# A Helical Minibinder for a Tail Fiber Assembly Protein

The target is a tail fiber assembly protein from Enterobacteriaceae.

Target sequence: MKCALIKNNQVMNIIEIDEGGINEFTGGQLILIPEDEVVDIGFSVDGDAFIPPPIPELTDDEIKQLNESKRKEKVAIAANYISKNSLDSKLMLGMLSDEDKRKHAQIITYIDDLNSMNWVPFQM

Starting binder, 68 residues: QPNSLADLLMIDSLNEFKIQILEQMDYIMRQARKAGRPGGALTKEEREQYRMAKRILRQVKEQIKILQ

The target's site combines a helical surface, including Lys74, Tyr81, Gln106, Tyr110 and Asp113, with a largely hydrophobic loop from Met117 to Met124. All structures and binding effects are computed rather than measured. Each round mutates the parent, the best design so far.

## Round 1: E16W/Q49I

For E16W/Q49I, the predicted consequence is much weaker binding. Binder Glu16 forms a salt bridge with target Lys74, which tryptophan cannot reproduce, while binder Gln49 has no steady partner. The variant cannot be placed reliably, so the lost charge pair is only a plausible cause.

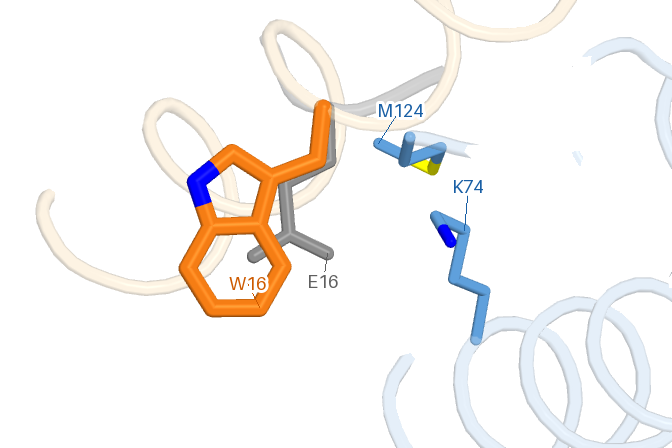
E16W on the parent's pose near target Lys74 and Met124, with the old side chain gray, the new orange and target residues blue. Throughout, dashed lines are the polar contacts of just the one model drawn; a bond that most other predictions lack is treated as absent in the text.

## Round 2: Q1N/I56Y

After Q1N/I56Y, the binder is expected to lose much affinity, and its position becomes uncertain. Shortening binder Gln1 may break its hydrogen bond to target Asn85. Tyrosine may also be too bulky where binder Ile56 rests against target Asp113 and Met117.

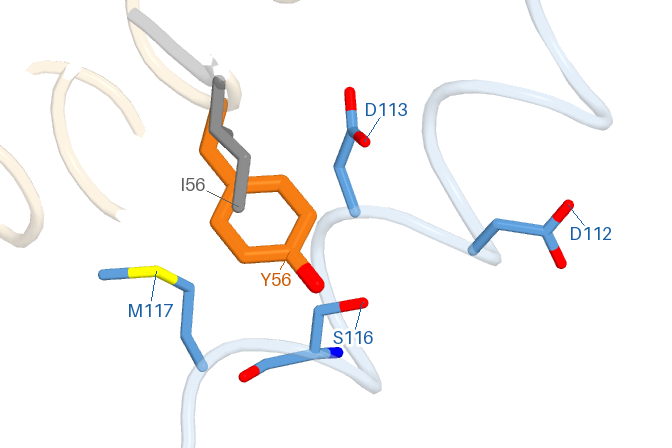
I56Y on the parent's pose near target Asp113 and Met117.

## Round 3: L14S/R30M/Q49F

L14S/R30M/Q49F is modelled as a strongly affinity-reducing change, with no dependable binding mode. Of the replaced binder residues, only Leu14 steadily meets the target, at Tyr110. Small, polar serine probably covers that ring poorly.

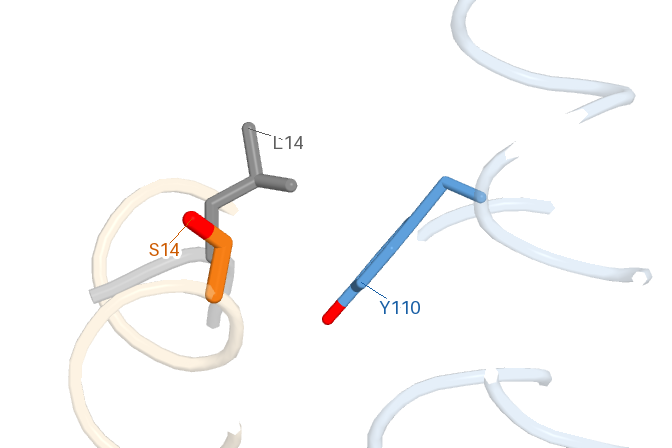
L14S on the parent's pose beside target Tyr110.

## Round 4: F17L/I28V

Versus the parent, F17L/I28V is predicted to bind far worse. Binder Phe17 lies among target Lys74, Tyr110, Asp113, Leu114 and Met117, whereas binder Ile28 makes no lasting contact. Leucine may underfill the ring's space, though no trustworthy complex emerges to confirm this.

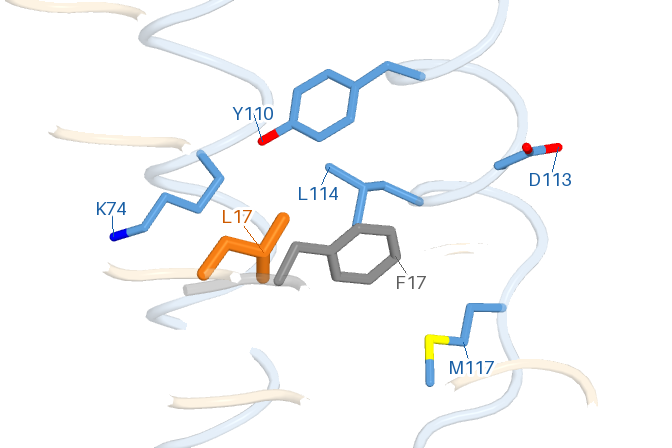
F17L among target Lys74, Tyr110, Asp113, Leu114 and Met117.

## Round 5: A6F/S13A

A6F/S13A yields a binder expected to grip far less firmly, in an unresolved orientation. Binder Ser13 hydrogen-bonds to target Tyr110 through both backbone and side chain, and alanine lacks the hydroxyl. Phenylalanine might also crowd target Tyr81, which binder Ala6 only grazes.

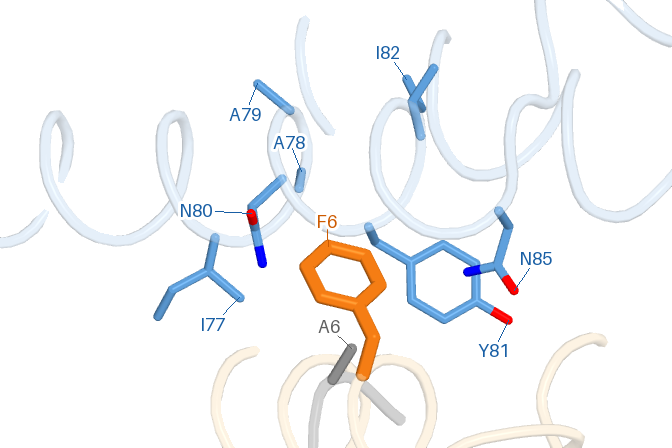
A6F on the parent's pose near target Tyr81 and its neighbors.

## Round 6: L14W/I21Y

With L14W/I21Y, computed binding worsens sharply. Binder Leu14 leans on target Tyr110, and binder Ile21 skims target Met117. Large aromatics may not fit these spaces, but the variant's geometry is too uncertain to tell.

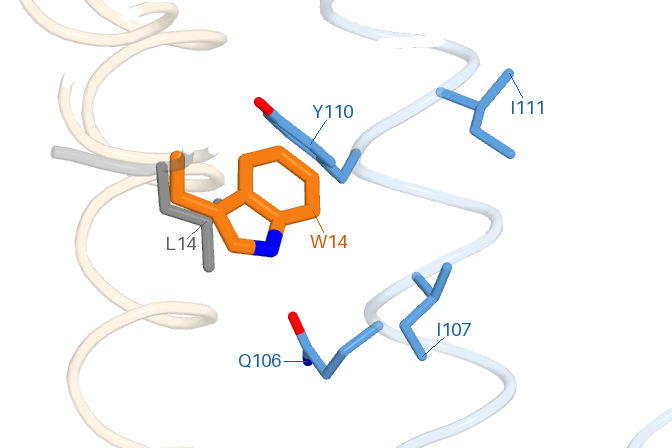
L14W on the parent's pose near target Ile107 and Tyr110.

## Round 7: E23Q/Q63A

After E23Q/Q63A, the binder shows a large predicted gain in affinity and becomes the parent. Binder residue 23 trades a glancing contact with target Phe122 for a hydrogen bond to the backbone of target Pro53. Binder Gln63 lies against target Gln106 and Tyr110, whereas alanine only brushes Gln106; binder Gln59 now reaches target Thr109. Less bulk may let the second helix settle, or removing a charge may help; the effects are not separated.

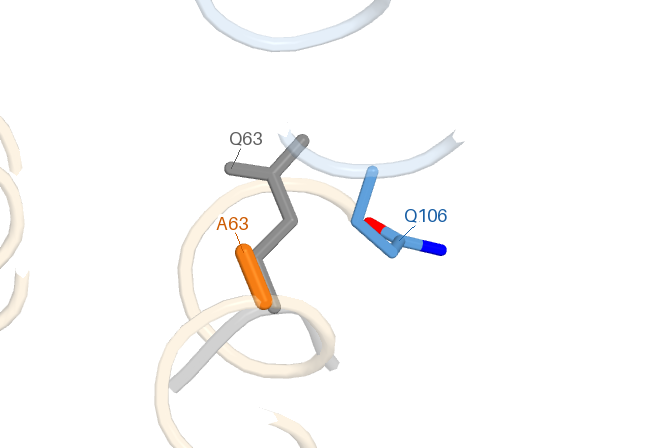
Q63A beside target Gln106, with the old binder laid onto the new pose.

## Round 8: F17Q/D26E/I56R

F17Q/D26E/I56R greatly reduces modelled affinity and leaves no credible placement. Polar glutamine probably suits binder Phe17's niche by target Tyr110, Leu114 and Trp119 poorly. Arginine at binder position 56 brings charge beside target Met117, and lengthening binder Asp26 may disturb its contact with target Pro52.

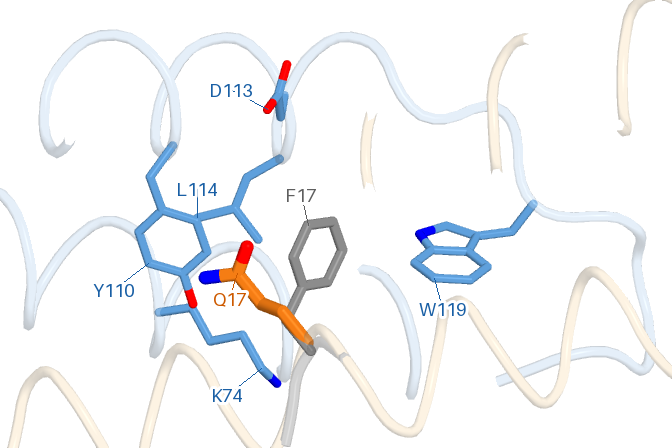
F17Q on the parent's pose near target Tyr110, Leu114 and Trp119.

## Round 9: A6L/D12N/A53S

Against the parent, A6L/D12N/A53S is predicted to bind better, and all three mutations carry forward. Where alanine scarcely reaches target Tyr81, binder Leu6 rests against both Tyr81 and Lys84. Binder residue 12 remains unengaged and residue 53 still grazes target Met117, while binder Gln24 and Gln49 gain hydrogen bonds to the target backbone at Val120 and Asn118, respectively. Leucine plausibly adds hydrophobic contact without phenylalanine's rigid bulk, although its contribution is not isolated.

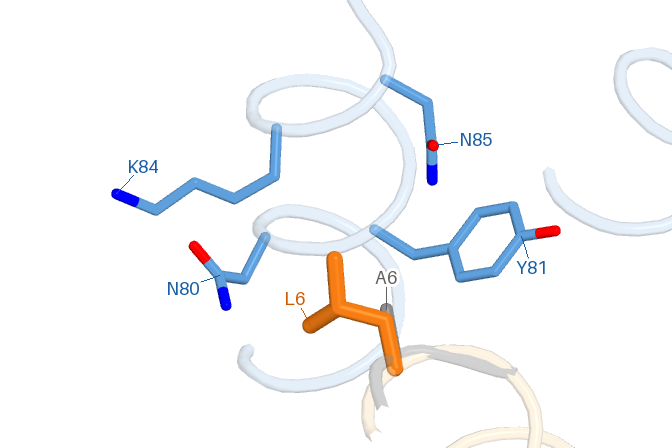
A6L with target Asn80, Tyr81, Lys84 and Asn85.

## Round 10: L6K/M10N/I21L

L6K/M10N/I21L gives a binder with a weaker computed grip. Binder Met10 nestles among target Ile77, Ala78, Tyr81, Ile107 and Tyr110; asparagine abandons this hydrophobic pocket. Binder Lys6 approaches the like-charged target Lys103, and binder Leu21 loosens the contact with target Met117. The binder shifts, and new hydrogen bonds to target Gln106 apparently fail to compensate.

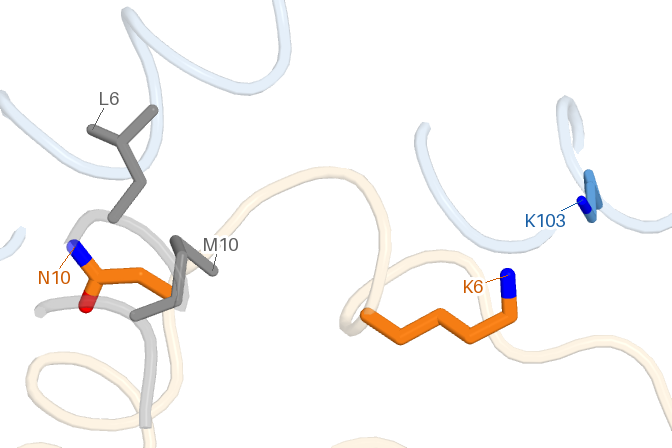
M10N and L6K with target Lys103, the old binder laid onto the new pose.

## Round 11: M10N/I21L

For M10N/I21L, predicted binding falls steeply. Binder Asn10 again leaves the pocket, and binder residue 21 moves from target Met117 to Trp119. The displaced binder also loses the contacts of its Leu6 and Asp7 with target Tyr81. This pair is therefore harmful without L6K, though the contacts do not clearly explain the larger loss.

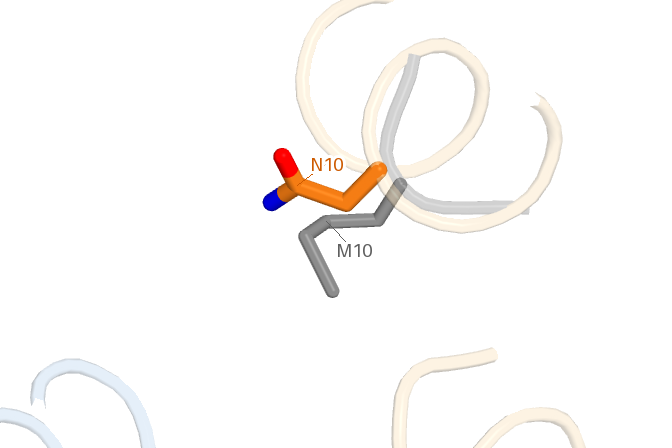
M10N, with the old binder laid onto the new pose and no target residue close enough to draw.

## Round 12: M10E/I56R

After M10E/I56R, a large affinity loss is expected, with no well-defined complex. Glutamate would bury a charge in the pocket that binder Met10 fills. Binder Arg56 could in principle pair with target Asp113, but sacrifices isoleucine's compact fit against target Met117.

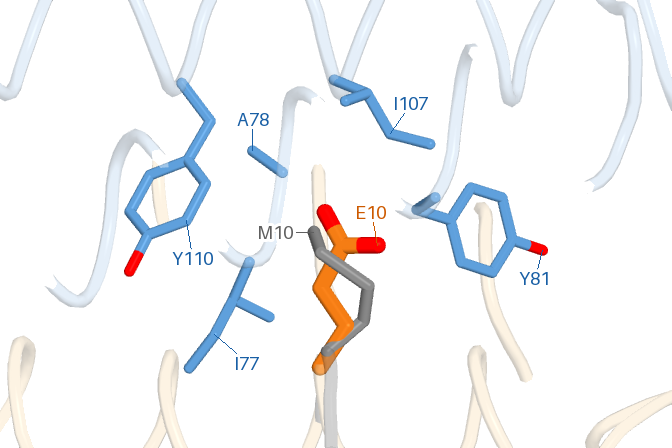
M10E on the parent's pose among target Ile77, Ala78, Tyr81, Ile107 and Tyr110.

## Round 13: Q23E/S53L/A63Q

Q23E/S53L/A63Q is computed to be strongly affinity-reducing. The restored binder residues actually add contact: Glu23 meets target Phe122, and Gln63 hydrogen-bonds to target Gln106. Binder Leu53 stays peripheral. However, binder Ile21 loses target Met117, and binder Gln24 its hydrogen bonds to the target loop, suggesting that local gains cost a better fit elsewhere.

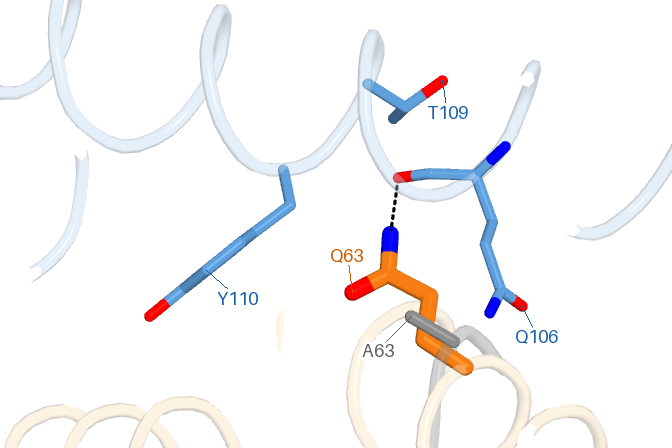
A63Q with target Gln106, Thr109 and Tyr110.

## Round 14: Q20V/Q23L/E62H

Compared with the parent, Q20V/Q23L/E62H is predicted to bind worse. Binder Val20 and Leu23 now meet target Pro121, and binder His62 engages target Gln106 more fully. Yet target Lys74 loses both its hydrogen bond with binder Gln20 and its contact with binder Phe17, which may outweigh those additions.

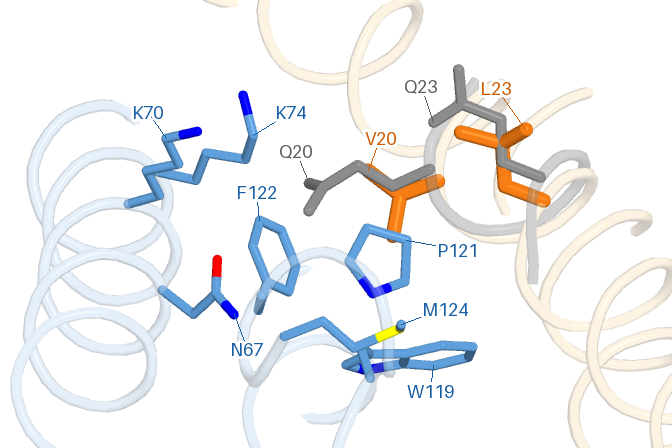
Q20V and Q23L with target Lys74, Trp119, Pro121 and Phe122.

## Round 15: M10E/M52L

M10E/M52L produces a binder expected to hold far less firmly, with no reliable orientation. Binder Met52 only skirts target Ser116 through Asn118, so charge in the pocket around binder position 10 is the likelier cause, consistent with round 12.

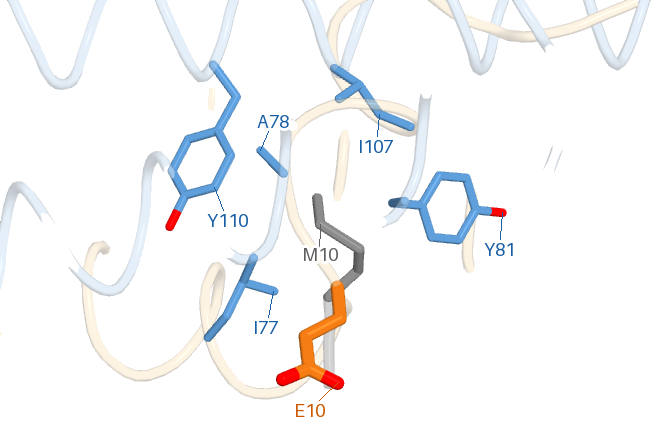
M10E on the parent's pose near target Ile77, Tyr81, Ile107 and Tyr110.

## Round 16: Q20F/Q23Y/I56L

With Q20F/Q23Y/I56L, modelled binding worsens. Binder Phe20 and Tyr23 both reach target Phe122, and binder Leu56 keeps isoleucine's partners. Hydrogen bonds from binder Gln20 to target Lys74 and from binder Gln24 to target Asn118 disappear. As in round 14, hydrophobic contact seems a poor substitute for polar bonds here.

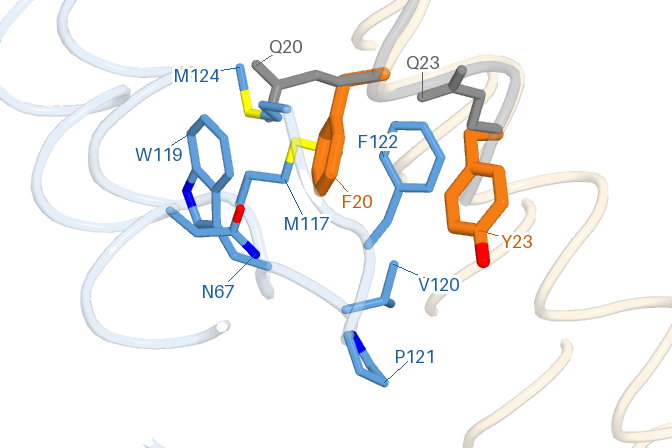
Q20F and Q23Y with target Met117, Trp119, Phe122 and Met124.

## The final design and what the target wants

The best design comes from round 9 and carries A6L/D12N/E23Q/A53S/Q63A. It is predicted to bind far better than the start, with a confidently modelled interface.

Final sequence: QPNSLLDLLMINSLNEFKIQILQQMDYIMRQARKAGRPGGALTKEEREQYRMSKRILRQVKEAIKILQ

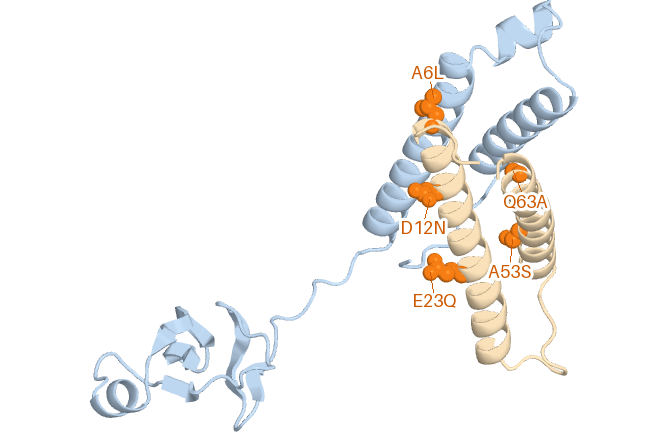
The final complex, with the target pale blue, the binder pale orange and mutated side chains as orange spheres.

The predictions favor a hydrophobic face on the binder's first helix: Leu6 against target Tyr81, Met10 in the adjacent pocket, and Leu14 and aromatic Phe17 around target Tyr110. They favor polar partners alongside it, with binder Asp7 and Ser13 bonding to those tyrosines, Glu16 and Gln20 to target Lys74, and binder Gln24 and Gln49 to the target loop's backbone. On the binder's second helix, they favor compact, hydrophobic Ile56 and small Ala63, the latter together with neutral Gln23 on the first.

They disfavor polar or charged replacements at binder positions 10 and 17, large aromatics at 6, 14, 16 and 56, and trading Gln20's hydrogen bond for hydrophobic surface. Because every round combines mutations, these preferences for individual positions remain inferences.